User: The target is a DUF2203 domain-containing protein from Rubripirellula.

Target sequence: MVRAINQTHDSNDGNPLQSISYTPARATKTLPLVRRIVRDLARLSASVATQKEQLRAIDALPETFNGQAYLDEVSDMRDSLAQDVNQLKSYQDELASFGVEAHEPFDGSVDFPAQLNRRPVFLCWLPDDDRVEYWHELGQTSRDRKKWDATTVGC

Starting binder: SRVKEALETFLESLFPRYPEEYRAFAALLDRADDEERLEYLLRLLLKEWRRRRRGDRRAADRPRRRAR

In silico complex, binder last:
């Protein structure tokens, strides 16, 4: 049960014109919770990709070969995929309740909205990072990220 | 054949970590020479899919109270 996660950010929900903005220190304080969600998100994202491959393989079979004999099994496969896609959205919503974004397809990273000299950017975290110390421009990915340090802030 | 290619793709998705089970099913698929044997293999793969799905569900349903 992740009820406490859903309630920790309610204090700022009354102003829809403001967005959550992080510093590296504030983002780092969320990591004990964010790591757990990202772990589950990564496992489920991999499972969803595998289930899509499995259904594509079944869908490639000729209709005359499959003959309707396995409709219950294939229906279970489609239901399983739909359930896991919904759960994936639920994990994304949990992150979003803290202002944290996970992109689709999931690339292993999460983004925290932040500002650099009043310009919007993303802080970018990967699970191998001990702290939130990297950033990238809007529209970039974790592959473009740069270290957030004193020279960056002084710009 | 297209049927064998589709079944190979499905087989590969089931056993990415367990090459011995993959080899057993792959050998059966290689020897299949008619539609009846291919249908039998499809049924075995679907049963294995269900078995693995139930195992995945049980692991996902475990409480998160334990430290990691």
């Amino acid at each position: 049960m992740v009820r406490a996660i859903n309630q920790t950010h309610d204090s700022n929900d009354g102003n829809p014109l403001q967005s959550i903005s992080y510093t590296p220190a504030r983002a780092t304080k969320t990591l004990p919770l964010v790591r757990r969600i990202v772990r589950d998100l990564a496992r489920l994202s991999a499972s969803v990709a595998t289930q899509k491959e499995q259904l594509r393989a079944i869908d490639a079979l000729p209709e005359t070969f499959n003959g309707q004999a396995y409709l219950d099994e294939v229906s279970d496969m489609r239901d399983s995929l739909a359930q896991d896609v919904n759960q994936l959205k639920s994990y994304q919503d949990e992150l979003a309740s803290f202002g944290v974004e996970a992109h689709e397809p999931f690339d292993g990273s999460v983004d925290f909205p932040a500002q650099l000299n009043r310009r919007p950017v993303f802080l970018c975290w990967l699970p191998d990072d001990d702290r939130v110390e990297y950033w990238h421009e809007l529209g970039q990915t974790s592959r473009d990220r740069k270290k957030w340090d004193a020279t960056t802030v002084g710009c | 054949s297209r049927v064998k290619e589709a079944l190979e793709t499905f087989l590969e998705s089931l056993f990415p970590r367990y090459p011995e089970e993959y080899r057993a099913f792959a050998a059966l698929l290689d020897r299949a020479d008619d539609e009846e044997r291919l249908e039998y293999l499809l049924r075995l793969l679907l049963k294995e899919w269900r078995r693995r799905r139930r195992g995945d569900r049980r692991a996902a349903d475990r409480p998160r109270r334990r430290a990691r």

All structures and binding outcomes here are computed, not measured.

Is the binder variant with Arg43→Val and Arg66→Lys predicted to be an improvement?

Expert: Yes, an improvement, and it becomes the working design. On binder helix 3, Val43 keeps arginine's contact with target Tyr70 and adds Ala69, suggesting this patch suits a compact, nonpolar residue. Binder loop position 66 makes no lasting contact either way.

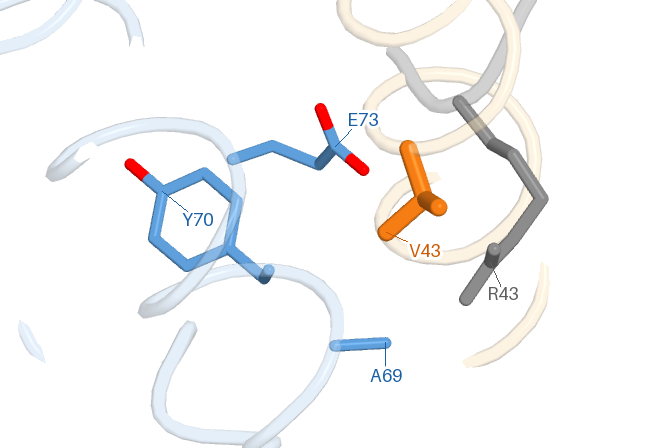
Arg43→Val beside target Ala69 and Tyr70, with the old side chain gray, the new orange and the target blue. In every panel, a dashed line is a polar contact in that particular model; the description keeps to bonds found in a majority of the models.

User: With Glu35→Ile and Leu42→Arg, is binding tightened or loosened?

Expert: Greatly loosened, by prediction, with no reliable placement for the binder. Isoleucine cannot make Glu35's hydrogen bond to target Thr64, and arginine brings charge where Leu42 lay against target Phe65 and Tyr70.

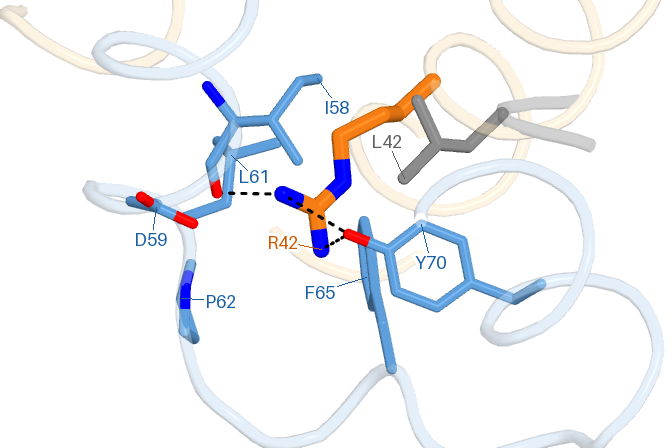
Leu42→Arg near target Phe65 and Tyr70.

User: Predict the effect of Glu39→Phe and Leu46→Met on complex formation.

Expert: It is predicted to be strongly disfavoured. On helix 3, Met46 reaches additional target residues, Ile58 and Val74. Phe39 gains target Leu61 but loses Tyr70 and glutamate's hydrogen bond to the Gly67 backbone, which may outweigh the added packing.

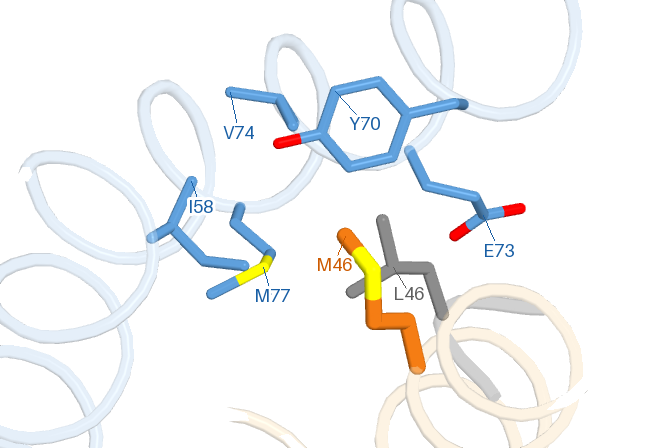
Leu46→Met among target Ile58, Tyr70 and Val74.

User: Would Ala6→Val and Leu42→Trp be worth keeping?

Expert: No, predicted binding declines sharply. Val6, on helix 1, adds target Ala57 and Trp42 adds Ile58, while binder Glu35 loses its bond to target Thr64. The extra bulk may disturb the fit, though the contacts hardly explain so large a decline.

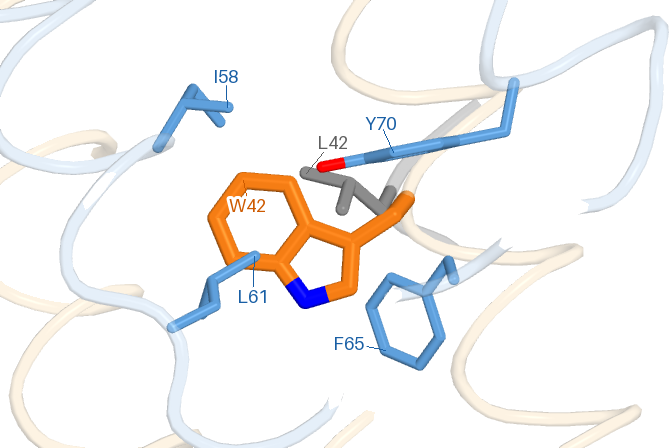
Leu42→Trp beside target Ile58, Phe65 and Tyr70.

User: Are Val3→Asp and Arg50→Phe predicted to improve on the working design?

Expert: No, a large step backward, leaving no dependable pose. Aspartate puts charge where Val3 met the target's nonpolar Leu61, Pro62 and Phe65. Phenylalanine cannot form Arg50's salt bridges to target Glu73 and Asp76. Either could be responsible.

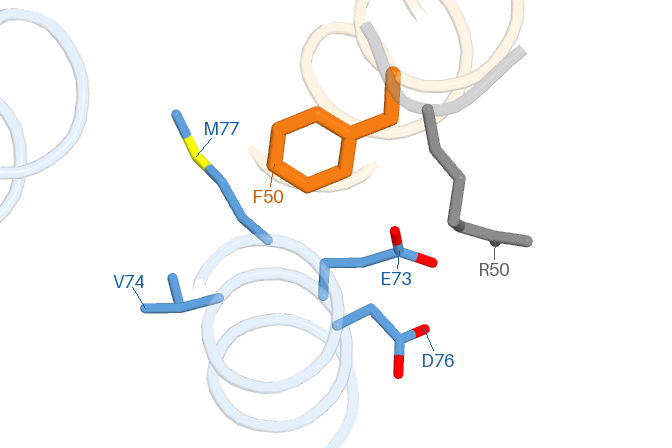
Arg50→Phe near target Glu73 and Asp76.

User: Do Val43→Glu and Asp61→Arg tighten or loosen binding?

Expert: They are predicted to loosen it greatly, and the docking becomes uncertain. Binder Asp61 had no lasting contact, so suspicion falls on glutamate replacing valine against target Ala69 and Tyr70, near acidic Glu73.

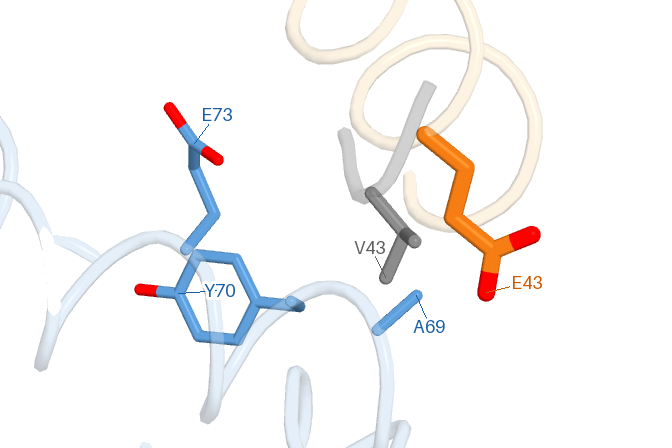
Val43→Glu near target Ala69, Tyr70 and Glu73.

User: What do Arg2→Leu and Trp49→Ile do to complex formation?

Expert: They are predicted to leave it about unchanged, and are not kept. Leu2 only grazes the target. Ile49 touches target Gln54 but gives up tryptophan's hydrogen bond there and its contacts with Gln51, Met77 and Ser80. Binder Phe10 and Leu46 gain target Ile58, perhaps compensating.

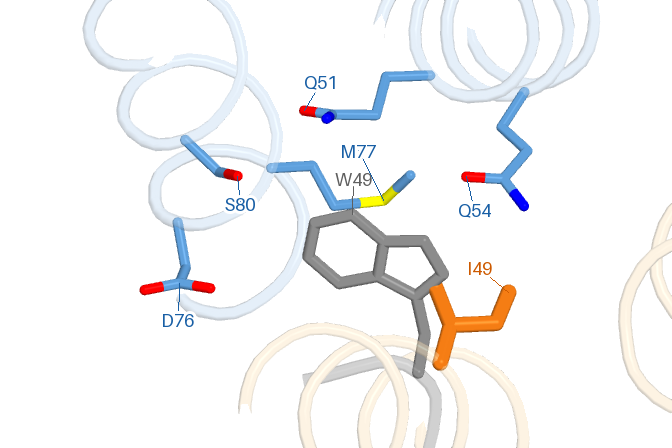
Trp49→Ile near target Gln54, Met77 and Ser80.

User: Would Glu35→Leu and Glu39→Val be worth adopting?

Expert: No, predicted binding falls steeply, with no trustworthy pose. These helix 3 glutamates lay against target Phe65 while hydrogen bonding to the same loop, at Thr64 and Gly67. Nonpolar side chains cannot supply those bonds.

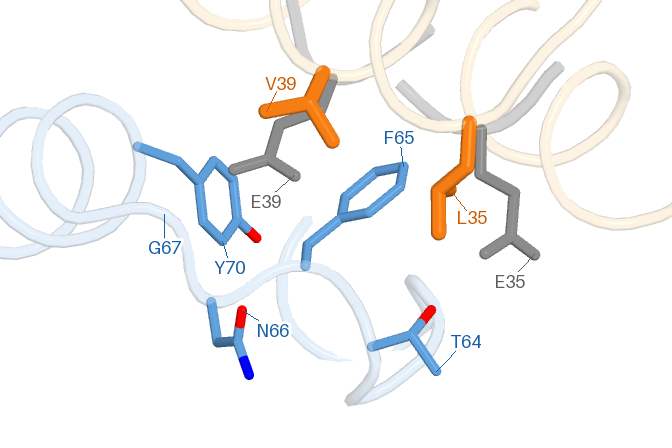
Glu35→Leu and Glu39→Val by target Thr64, Phe65 and Gly67.

User: Is the variant with Arg2→Lys and Glu39→Arg a predicted improvement?

Expert: No, a major step backward, with no convincing placement. Binder Arg2 made no consistent contact, so position 39 is the likelier cause: arginine reverses the charge and cannot accept a hydrogen bond from the target's Gly67 backbone.

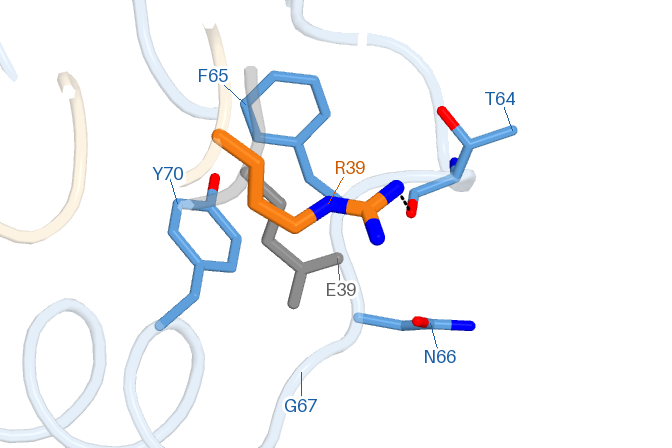
Glu39→Arg near target Phe65, Gly67 and Tyr70.

User: With Phe10→Leu and Ala60→Gly, is binding tighter or looser?

Expert: Tighter, by prediction, making this the working design. Leu10 trades target Gln54 and Met77 for Ala57 and Ile58, while binder Leu7 and Leu14 gain target Leu61 and Gln54, respectively. A smaller residue may let helix 1 settle better. Binder loop position 60 has no lasting contact before or after.

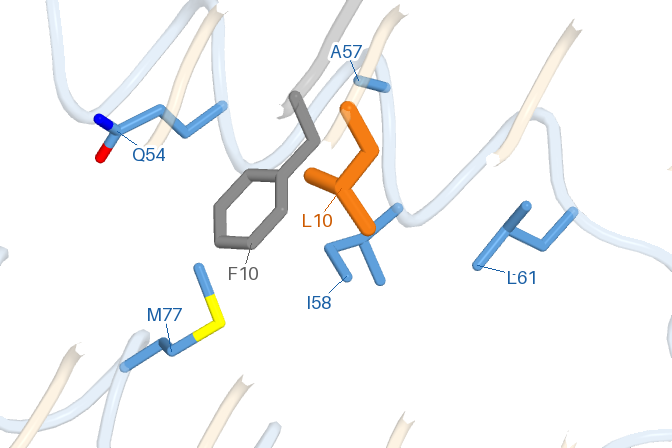
Phe10→Leu among target Gln54, Ala57, Ile58 and Met77.

User: How do Glu12→Arg and Glu39→Gln affect complex formation?

Expert: It is predicted to be disfavoured. Gln39 keeps glutamate's contacts and adds a hydrogen bond to the target's Asn66 backbone, while Arg12 makes no steady contact. Binder Leu42 loses target Leu61, but the contacts explain little; removing two negative charges may matter.

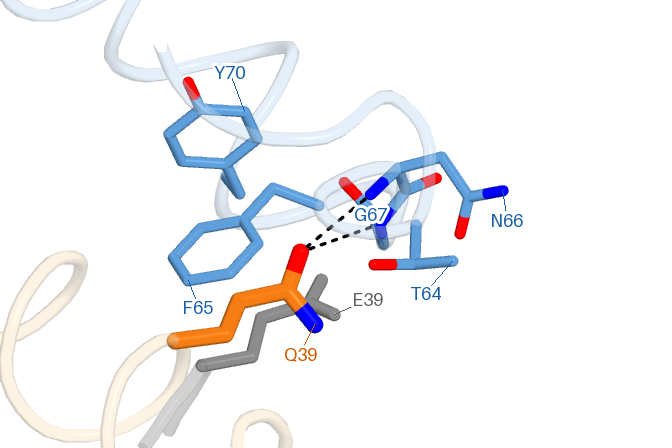
Glu39→Gln beside target Phe65, Asn66 and Gly67.

User: Would Val3→Thr and Leu46→Ile be worth keeping?

Expert: No, predicted binding declines severely and the pose becomes unreliable. Threonine brings a hydroxyl where Val3 met target Pro62 and Phe65. Isoleucine branches nearer the backbone than Leu46, and may fit poorly against target Ile58, Tyr70 and Glu73.

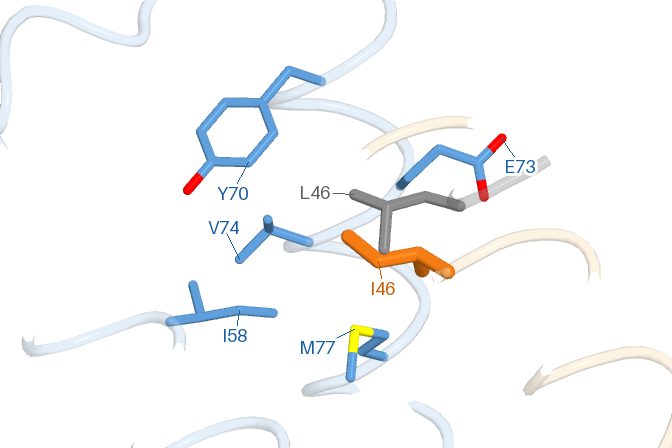
Leu46→Ile near target Ile58, Tyr70 and Glu73.

User: Are Ser13→Gln and Arg57→Pro predicted to be an improvement?

Expert: No, roughly equal, so the working design stays. Gln13 keeps the backbone hydrogen bond to target Gln54 and adds packing there. Pro57 loses arginine's salt bridge to target Asp84, which may therefore be dispensable.

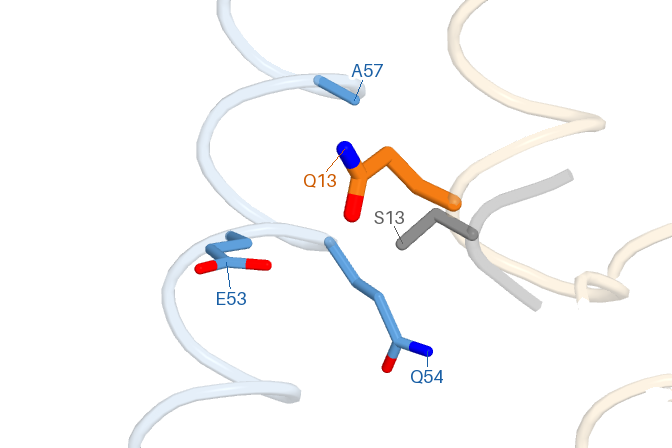
Ser13→Gln beside target Gln54.

User: Do Val43→Arg and Arg53→Lys tighten or loosen binding?

Expert: They loosen it considerably in the prediction. Arg43 loses target Tyr70 and only brushes Ala69, again suggesting valine fits better. Lys53 retains target Ser80 and Asp84 but loses Gln51, perhaps because lysine offers fewer hydrogen bonds.

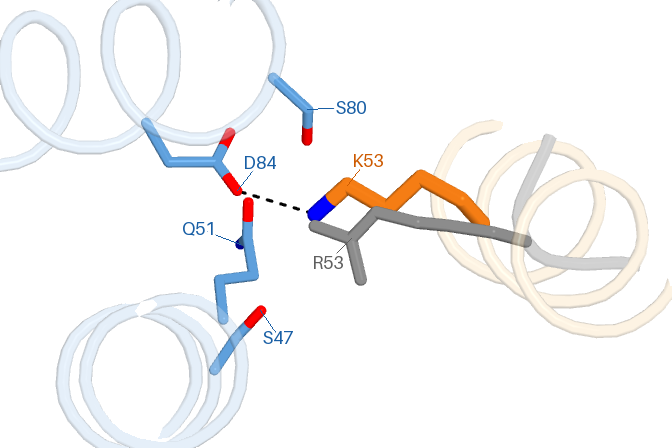
Arg53→Lys near target Gln51, Ser80 and Asp84.

User: Predict the effect of Leu10→Val and Leu38→Met on complex formation.

Expert: It is predicted to be favoured, and this becomes the working design. Val10 keeps target Ala57 and Ile58 and adds Leu61, while binder Leu7 gains target Phe65. Met38, like leucine, only skims target Phe65, so the compact valine is the likelier contributor.

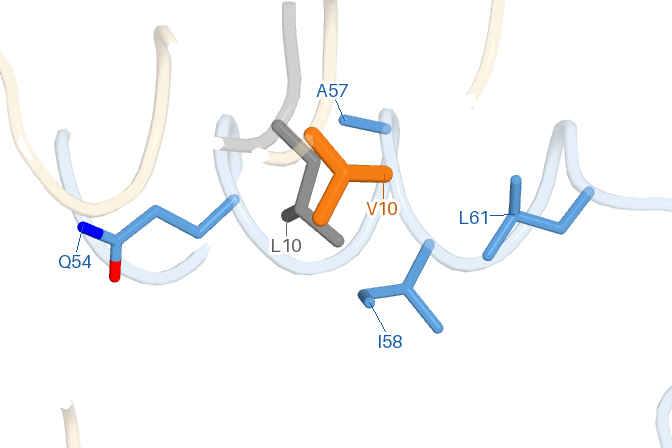
Leu10→Val against target Ala57, Ile58 and Leu61.

User: Would Leu14→Lys and Leu46→Asn be worth adopting?

Expert: No, predicted binding drops sharply, with no credible pose. Leu14 rested on target Gln54, and Leu46 on Tyr70 and Glu73. Charged or polar replacements probably sacrifice that hydrophobic packing.

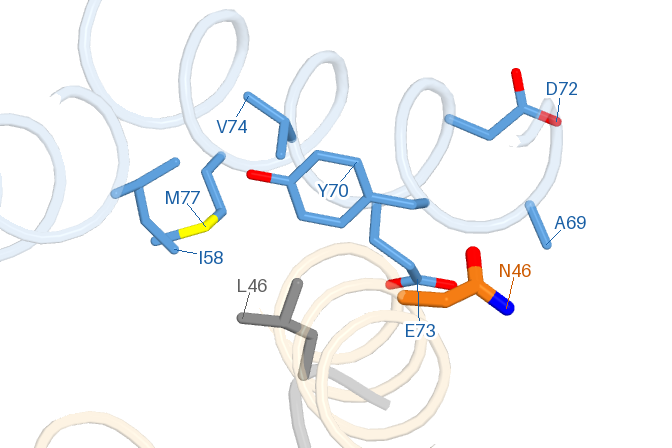
Leu46→Asn laid onto the working design's pose, near target Tyr70 and Glu73.

User: Which design is best overall, and what does this target want?

Expert: The best carries Phe10→Val, Leu38→Met, Arg43→Val, Ala60→Gly and Arg66→Lys. It is predicted to bind far better than the start, with a confidently modelled interface.

Final binder: SRVKEALETVLESLFPRYPEEYRAFAALLDRADDEERMEYLLVLLLKEWRRRRRGDRRAGDRPRRKAR

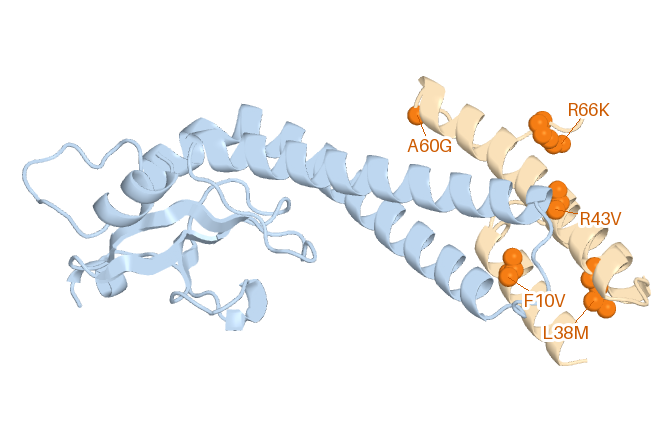
The final complex, with the target pale blue, the binder pale orange and changed side chains as orange spheres.

Replacements came in pairs, so individual preferences are inferences. The predictions favour modest aliphatic side chains at binder Val3, Leu7, Val10, Leu42, Val43 and Leu46, covering the target's nonpolar surface from Ala57 to Tyr70, with Leu14 against target Gln54.

Around that core, they favour binder Glu35 and Glu39 hydrogen bonding to the target's Thr64–Gly67 loop, and binder Arg50 and Arg53 pairing with target Glu73, Asp76 and Asp84. Binder positions 13, 49 and 57 appear more tolerant.

They argue against charge or polarity in the core, extra bulk at binder position 42, and replacing Leu46 or either loop-binding glutamate, even when a replacement adds contacts.